The target is a GNAT family acetyltransferase domain-containing protein from Ditylenchus destructor, possibly just one domain of it: MMNFQVWPGIDTYTGVYCTFAFGAFIEEKADETTLEQLVGAIALNDVVPFRREEYTRILNDDAEKYGYITYFLTHPDTKYRGQGIGSNLYRKVLAEYKKRFKRNKYGLFLDVGQRKLEQKKMYEHLGLRKVGEFGYGESDVDDVYAITWNTS

The starting design is a 90-residue minibinder: MKEMEKLIKELSKLFEEYDEALENGDSDEKIKEIKEKIRKLFKELISLALKTGKITQEDAFYYNARLFKALFLQEKNLNEILDQIKKKIN

In silico complex, binder last:
Amino acid sequence: MMNFQVWPGIDTYTGVYCTFAFGAFIEEKADETTLEQLVGAIALNDVVPFRREEYTRILNDDAEKYGYITYFLTHPDTKYRGQGIGSNLYRKVLAEYKKRFKRNKYGLFLDVGQRKLEQKKMYEHLGLRKVGEFGYGESDVDDVYAITWNTS
Amino acid sequence: MKEMEKLIKELSKLFEEYDEALENGDSDEKIKEIKEKIRKLFKELISLALKTGKITQEDAFYYNARLFKALFLQEKNLNEILDQIKKKIN
């Protein structure tokens, strides 16, 4: 298994607003923290910041009950595949989300490009399922993947 | 407006340099340098477009996220992102 470390707070590097984010960095080359060693990234907003009515329709449930994964990426180089980077990042985000947000019902959702087949396989492996489509502008249509957790 | 058009022209040229560097298999250091220049100018463009009311905060969120994802995955043809921004500005 490749050695990597997962660190919070990469949102200053990405320039993309989120409630919290985690990055996976290659440990062997990380004497000092450098963003060039980033091999995976995941970010979550506690509530999707825009288009909540549209997402509520897609989810067939109140979008405010869900965390929104702004990005969830692993490095495309095949040498990083099968190393558990994506699942590790997901578990970190899930643990932090559940710790911070005490709700009767919750889940997560994300958008993914329709041609990103490997990313979709990863999401399906993690238990997310396609629930609809979301278009920003005329030509950018993404699939929406979501997971919900039973609450009582 | 004229400053925004200058930024767009510079970014378009950088996106072409980026595509060429990827196609030629240029060094990781060169690709990183081009990415840094892209990030800097893109941030300036989004900031100016927001300040002048040409795009909304929602637009900025979407475009910033799209650029980060594309650069991380080393996707080509980033001028598609710029074309969308140009439509909003004009």

The binder's third helix lies across target strands that include L38 to A41, Y71 and L73, with loop residues F50, R51, K116 and Y136 around them. All structures and binding outcomes here are predictions, with no measurements behind them. Each mutant is made from the reference, the best design so far, and compared with it.

What happens with K32Y and Y62N? In helix 2, K32 grazes target E36; in helix 3, Y62 rests against target Y136 and hydrogen-bonds to D140.

The mutant is expected to be a much weaker binder, and it cannot be placed reliably on the target. Losing the Y62 ring may matter, but the two effects cannot be separated.

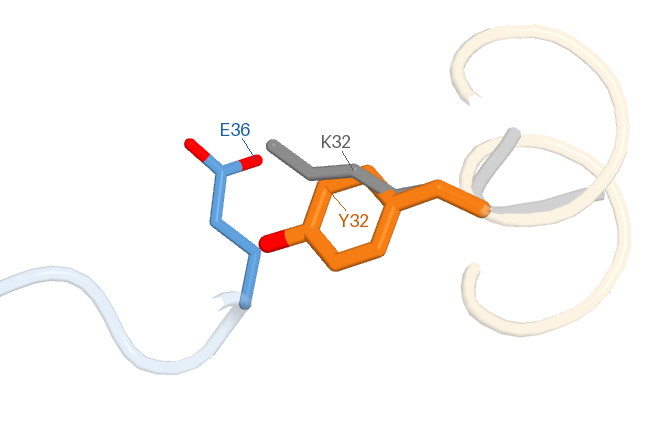
K32Y near target E36, overlaid on the earlier pose, with the old side chain gray, the new one orange and target residues blue. Each close-up shows one of several predicted models, with close polar atoms joined by dashes; some don't hold up in repeat predictions, and the text doesn't count them.

What about E29L in helix 2 and L67N in helix 3, where neither original residue keeps steady contact with the target?

This pair is expected to give a stronger binder and becomes the reference. L29 only brushes target L35, but nearby binder D28 gains a salt bridge to target K79, while approaching the like-charged E28, and binder K32 hydrogen-bonds to the target's E36 backbone. Helix 2 may be settling more favorably.

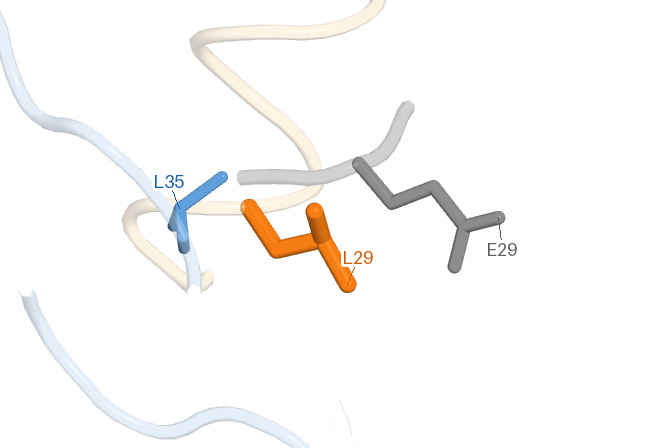
E29L beside target L35.

How do E58M and F72I fare? At opposite ends of helix 3, E58 lies against target F50 and Y136 and forms a salt bridge with R51, while F72 nestles among target L38 to G40 and L73 to H75.

A far weaker binder is expected, with no dependable pose. Losing the charge pair, the ring's fit or both could be responsible.

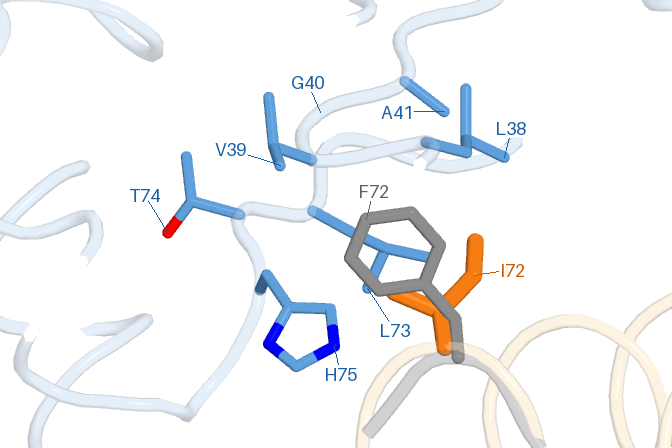
F72I overlaid on the earlier pose, among target L38 to A41 and L73 to H75.

Do L29F and R39K make a difference? L29 skims target L35, and R39, also in helix 2, leans on target Y13 and hydrogen-bonds to its backbone.

Predicted binding is about the same, so the reference stays. F29 still just reaches L35 and K39 hydrogen-bonds to Y13, suggesting that both fill much the same roles.

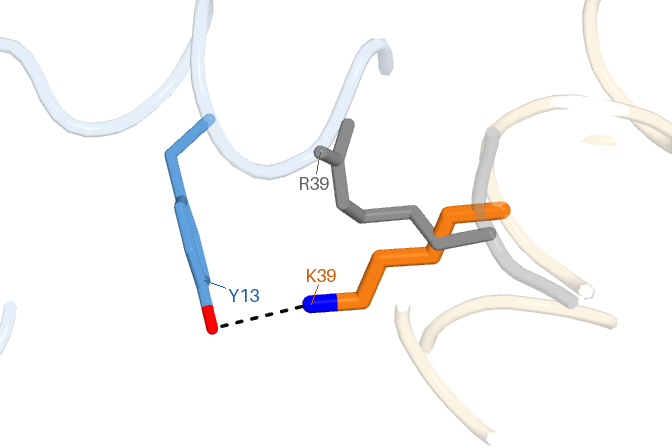
R39K beside target Y13.

What follows from A65V and E80K? A65, midway along helix 3, touches target V16, whereas E80 in helix 4 has no lasting target contact.

The result is expected to be a stronger binder, and both edits carry forward. V65 reaches target T70 as well as V16, plausibly filling space that alanine leaves open. K80 stays off the target, though an indirect contribution is possible.

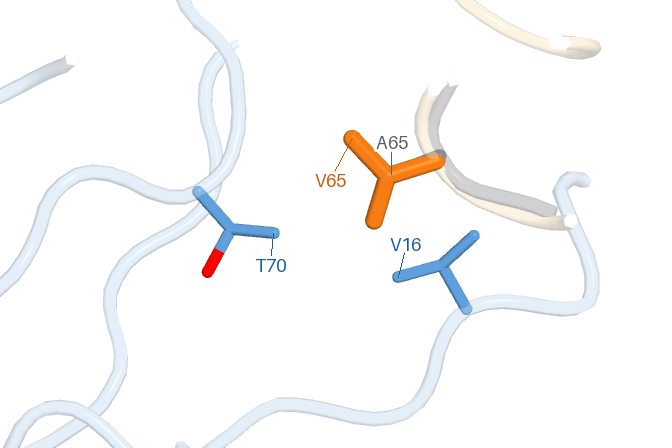
A65V with target V16 and T70.

And R66G with F68Y, both in helix 3? R66 grazes target S139, and F68 sits among target T14, L38, A41, Y71 and L73.

This mutant is expected to be a weaker binder. Y68 loses L38 and A41, and G66 has no steady contact. The added hydroxyl may suit this largely nonpolar patch poorly, and glycine may loosen the helix.

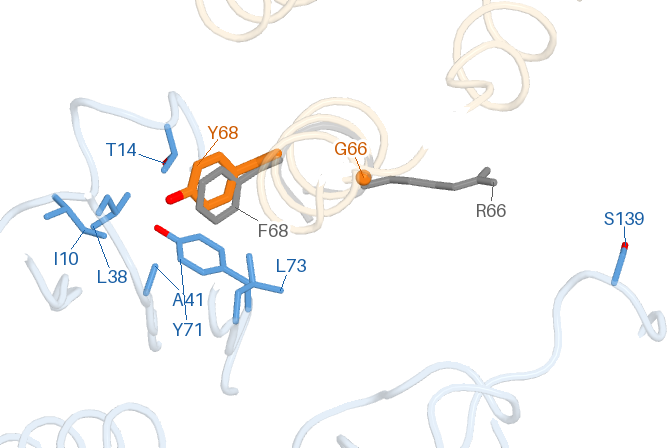
F68Y and R66G with target residues including L38, A41, Y71 and S139.

What do F61N and F72M do? F61, early in helix 3, contacts target P49, F50, Y68 and T70, while F72 occupies the pocket between target L38 and H75.

Together they are expected to make a much weaker binder. N61 retains only F50, while M72 keeps all its partners but T74. The small polar asparagine looks the costlier change, although neither is tested alone.

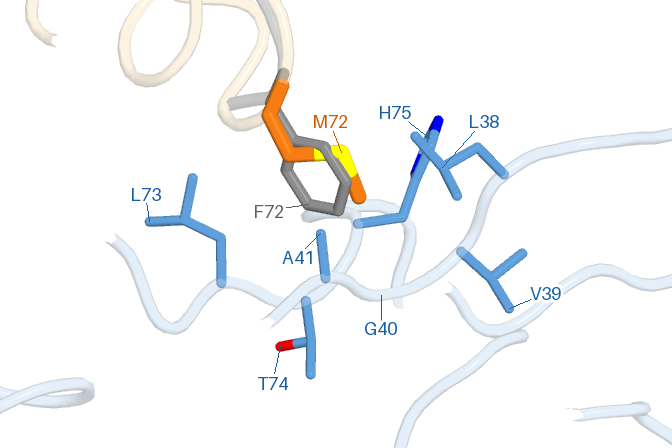
F72M among target L38 to A41 and L73 to H75.

Where do E36Q and E58R lead? Binder E36 in helix 2 lightly touches target Y13, and E58 pairs with target R51.

The expectation is a far weaker binder. Q36 has no steady contact, R58 puts a positive charge beside R51, and binder D59 loses a hydrogen bond to target Y136. Repulsion in place of attraction is a likely cause.

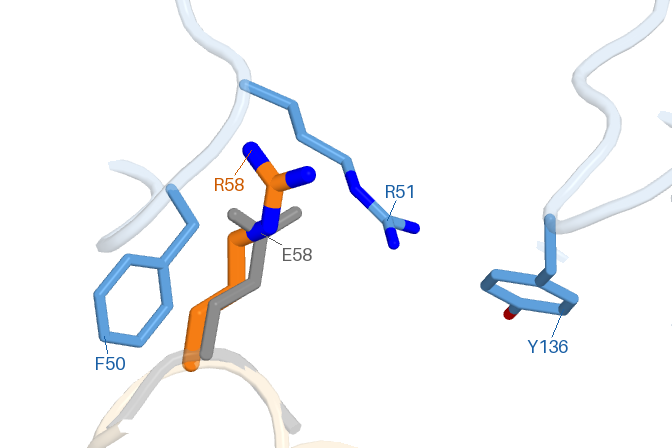
E58R with target F50, R51 and Y136.

How does E58D with F72S compare, given that E58 reaches target R51 and F72 lies against target L38 to G40?

It is expected to be a much weaker binder, and no trustworthy pose emerges. Aspartate keeps the charge with less reach, and serine offers little nonpolar surface; either could account for the drop.

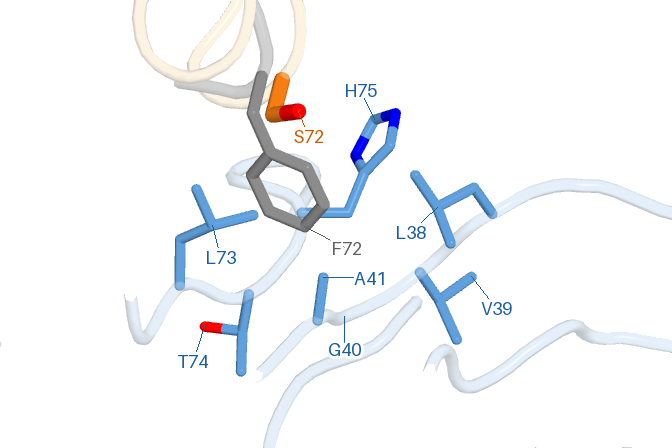
F72S with target L38 to A41 and L73 to H75.

What if the same salt-bridging glutamate and pocket-filling ring receive E58R and F72Q?

Again a far weaker binder is predicted, with its placement uncertain. Charge reversal near target R51 probably compounds the cost of putting a polar amide in the ring's pocket.

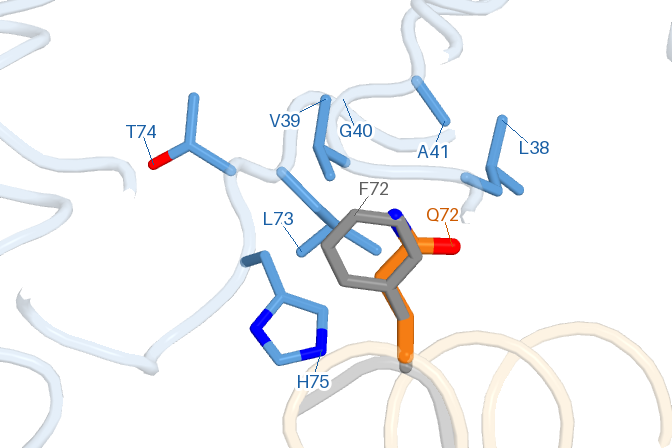
F72Q overlaid on the earlier pose, with target L38 to A41 and L73 to H75.

What comes of K32L and E58W? K32 rests on target L35 and bonds to the E36 backbone, while E58 meets target F50, R51 and Y136.

This design is expected to be a much weaker binder and has no convincing pose. Neither new side chain can reproduce the old polar interaction, and extra hydrophobic surface apparently does not compensate.

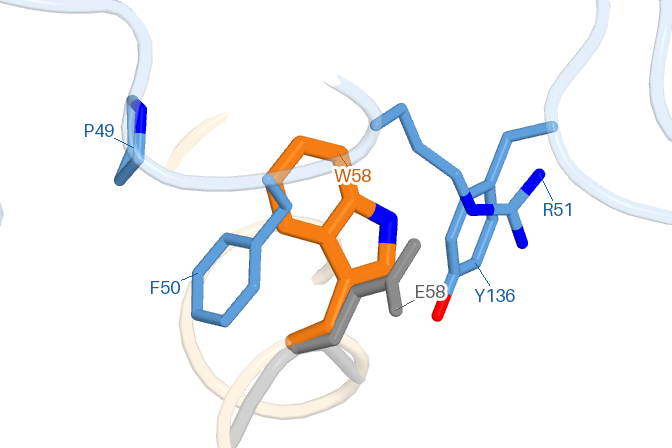
E58W overlaid on the earlier pose, near target P49, F50, R51 and Y136.

How about Q57N and F68N? Q57 in helix 3 just reaches target F50, and F68 spans the patch from target T14 to L73.

A much weaker binder is expected. N57 still grazes F50, but N68 holds only T14, which points to lost aromatic packing as the likelier cause.

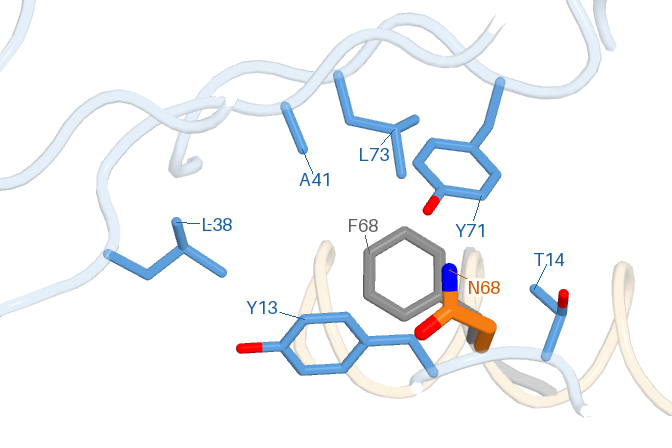
F68N with target Y13, T14, L38, A41, Y71 and L73.

Do D28W and E36R shift the balance? In helix 2, D28 pairs with target K79 close to the like-charged E28, and binder E36 brushes target Y13.

The mutant is expected to bind about as well as the reference, which is kept. W28 lies against target E28, A30, L35 and Q37, and R36 makes no steady contact. The new packing may merely offset the loss of the salt bridge and of binder R39's bond to Y13.

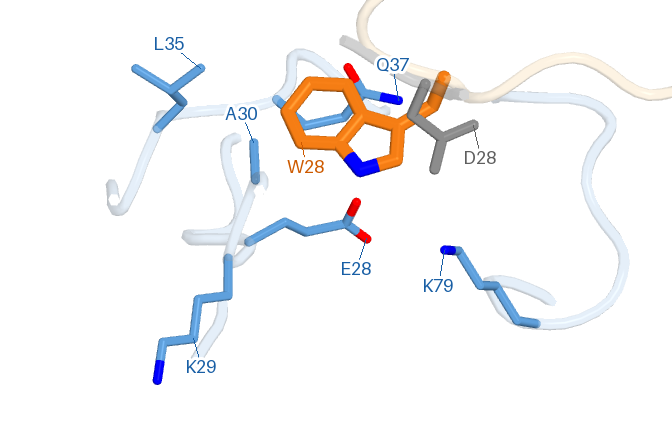
D28W with target residues including E28, A30, L35, Q37 and K79.

What is the effect of K32N and L73E? K32 contacts target L35 and E36, while binder L73, at the end of helix 3, touches target L73, K116 and Q119.

Expected binding is essentially unchanged, and neither edit is adopted. N32 hydrogen-bonds to target Q37. E73 still touches target L73, bonds to Q119 and forms a salt bridge with K116, but binder E75 loses its own bridge to that lysine. It looks like an even exchange.

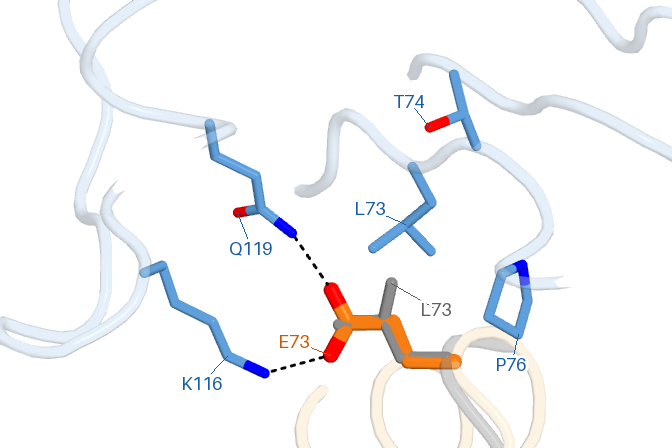
L73E with target L73, T74, P76, K116 and Q119.

How do V65I and E75Q turn out? V65 sits on target V16 and T70, and E75, in the loop after helix 3, pairs with target K116.

They are expected to yield a weaker binder. I65 has the same partners as valine, Q75 loses the salt bridge, and binder E58 and D59 lose contacts with target Y136. The missing charge may be responsible, or the bulkier isoleucine may nudge the helix.

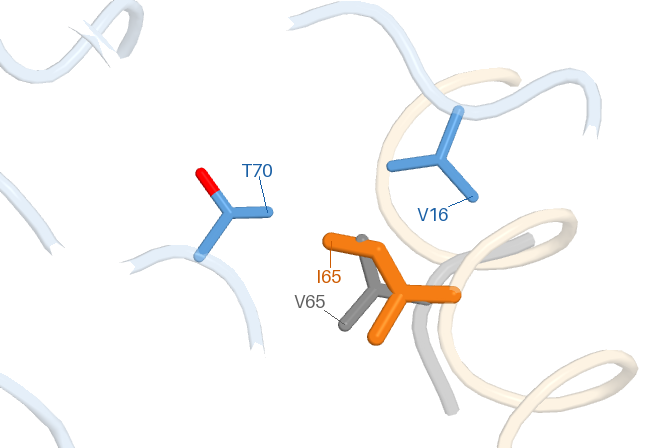
V65I with target V16 and T70.

What results from F68I and E75W, where F68 contacts target T14, L38, A41, Y71 and L73, and E75 bridges to target K116?

The mutant is expected to be a far weaker binder. I68 picks up target Y13 but gives up L38, A41 and L73, and W75 finds no steady partner. Shorter reach and lost charge pairing probably both contribute.

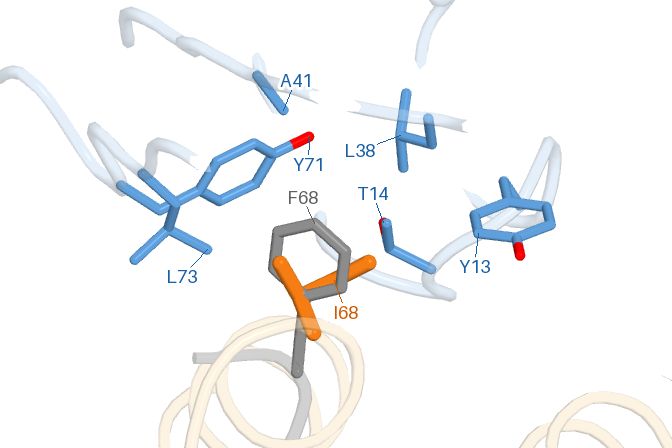
F68I with target Y13, T14, L38, A41, Y71 and L73.

Which design is best overall?

It carries E29L, A65V, L67N and E80K, and is expected to be a much stronger binder than the start, with a confidently modelled interface: MKEMEKLIKELSKLFEEYDEALENGDSDLKIKEIKEKIRKLFKELISLALKTGKITQEDAFYYNVRNFKALFLQEKNLNKILDQIKKKIN

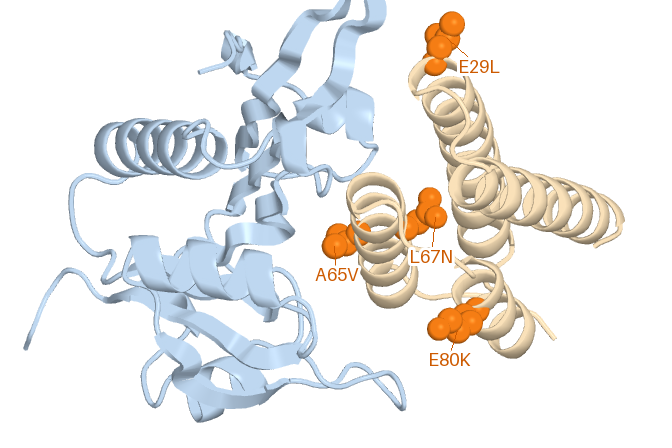
The whole final complex, with the target pale blue, the binder pale orange and side chains changed from the start as orange spheres.

What does this target want from a binder?

The predictions favor a helix with phenylalanines at 61, 68 and 72, facing target F50 and Y68, target A41 and Y71, and the pocket between target L38 and H75, respectively. They also favor keeping binder Y62 against target Y136, and a compact hydrophobic residue such as valine at 65. Around this core, they favor glutamate at 58 for target R51 and an acidic partner for target K116, apparently from either position 75 or 73. Helix 2 adds edge contacts and seems more tolerant at 28, 29 and 39.

The predictions argue against replacing the core rings with smaller or more polar side chains, and against removing or reversing the charge at 58. Because every mutant pairs two edits, these preferences for individual positions remain inferences.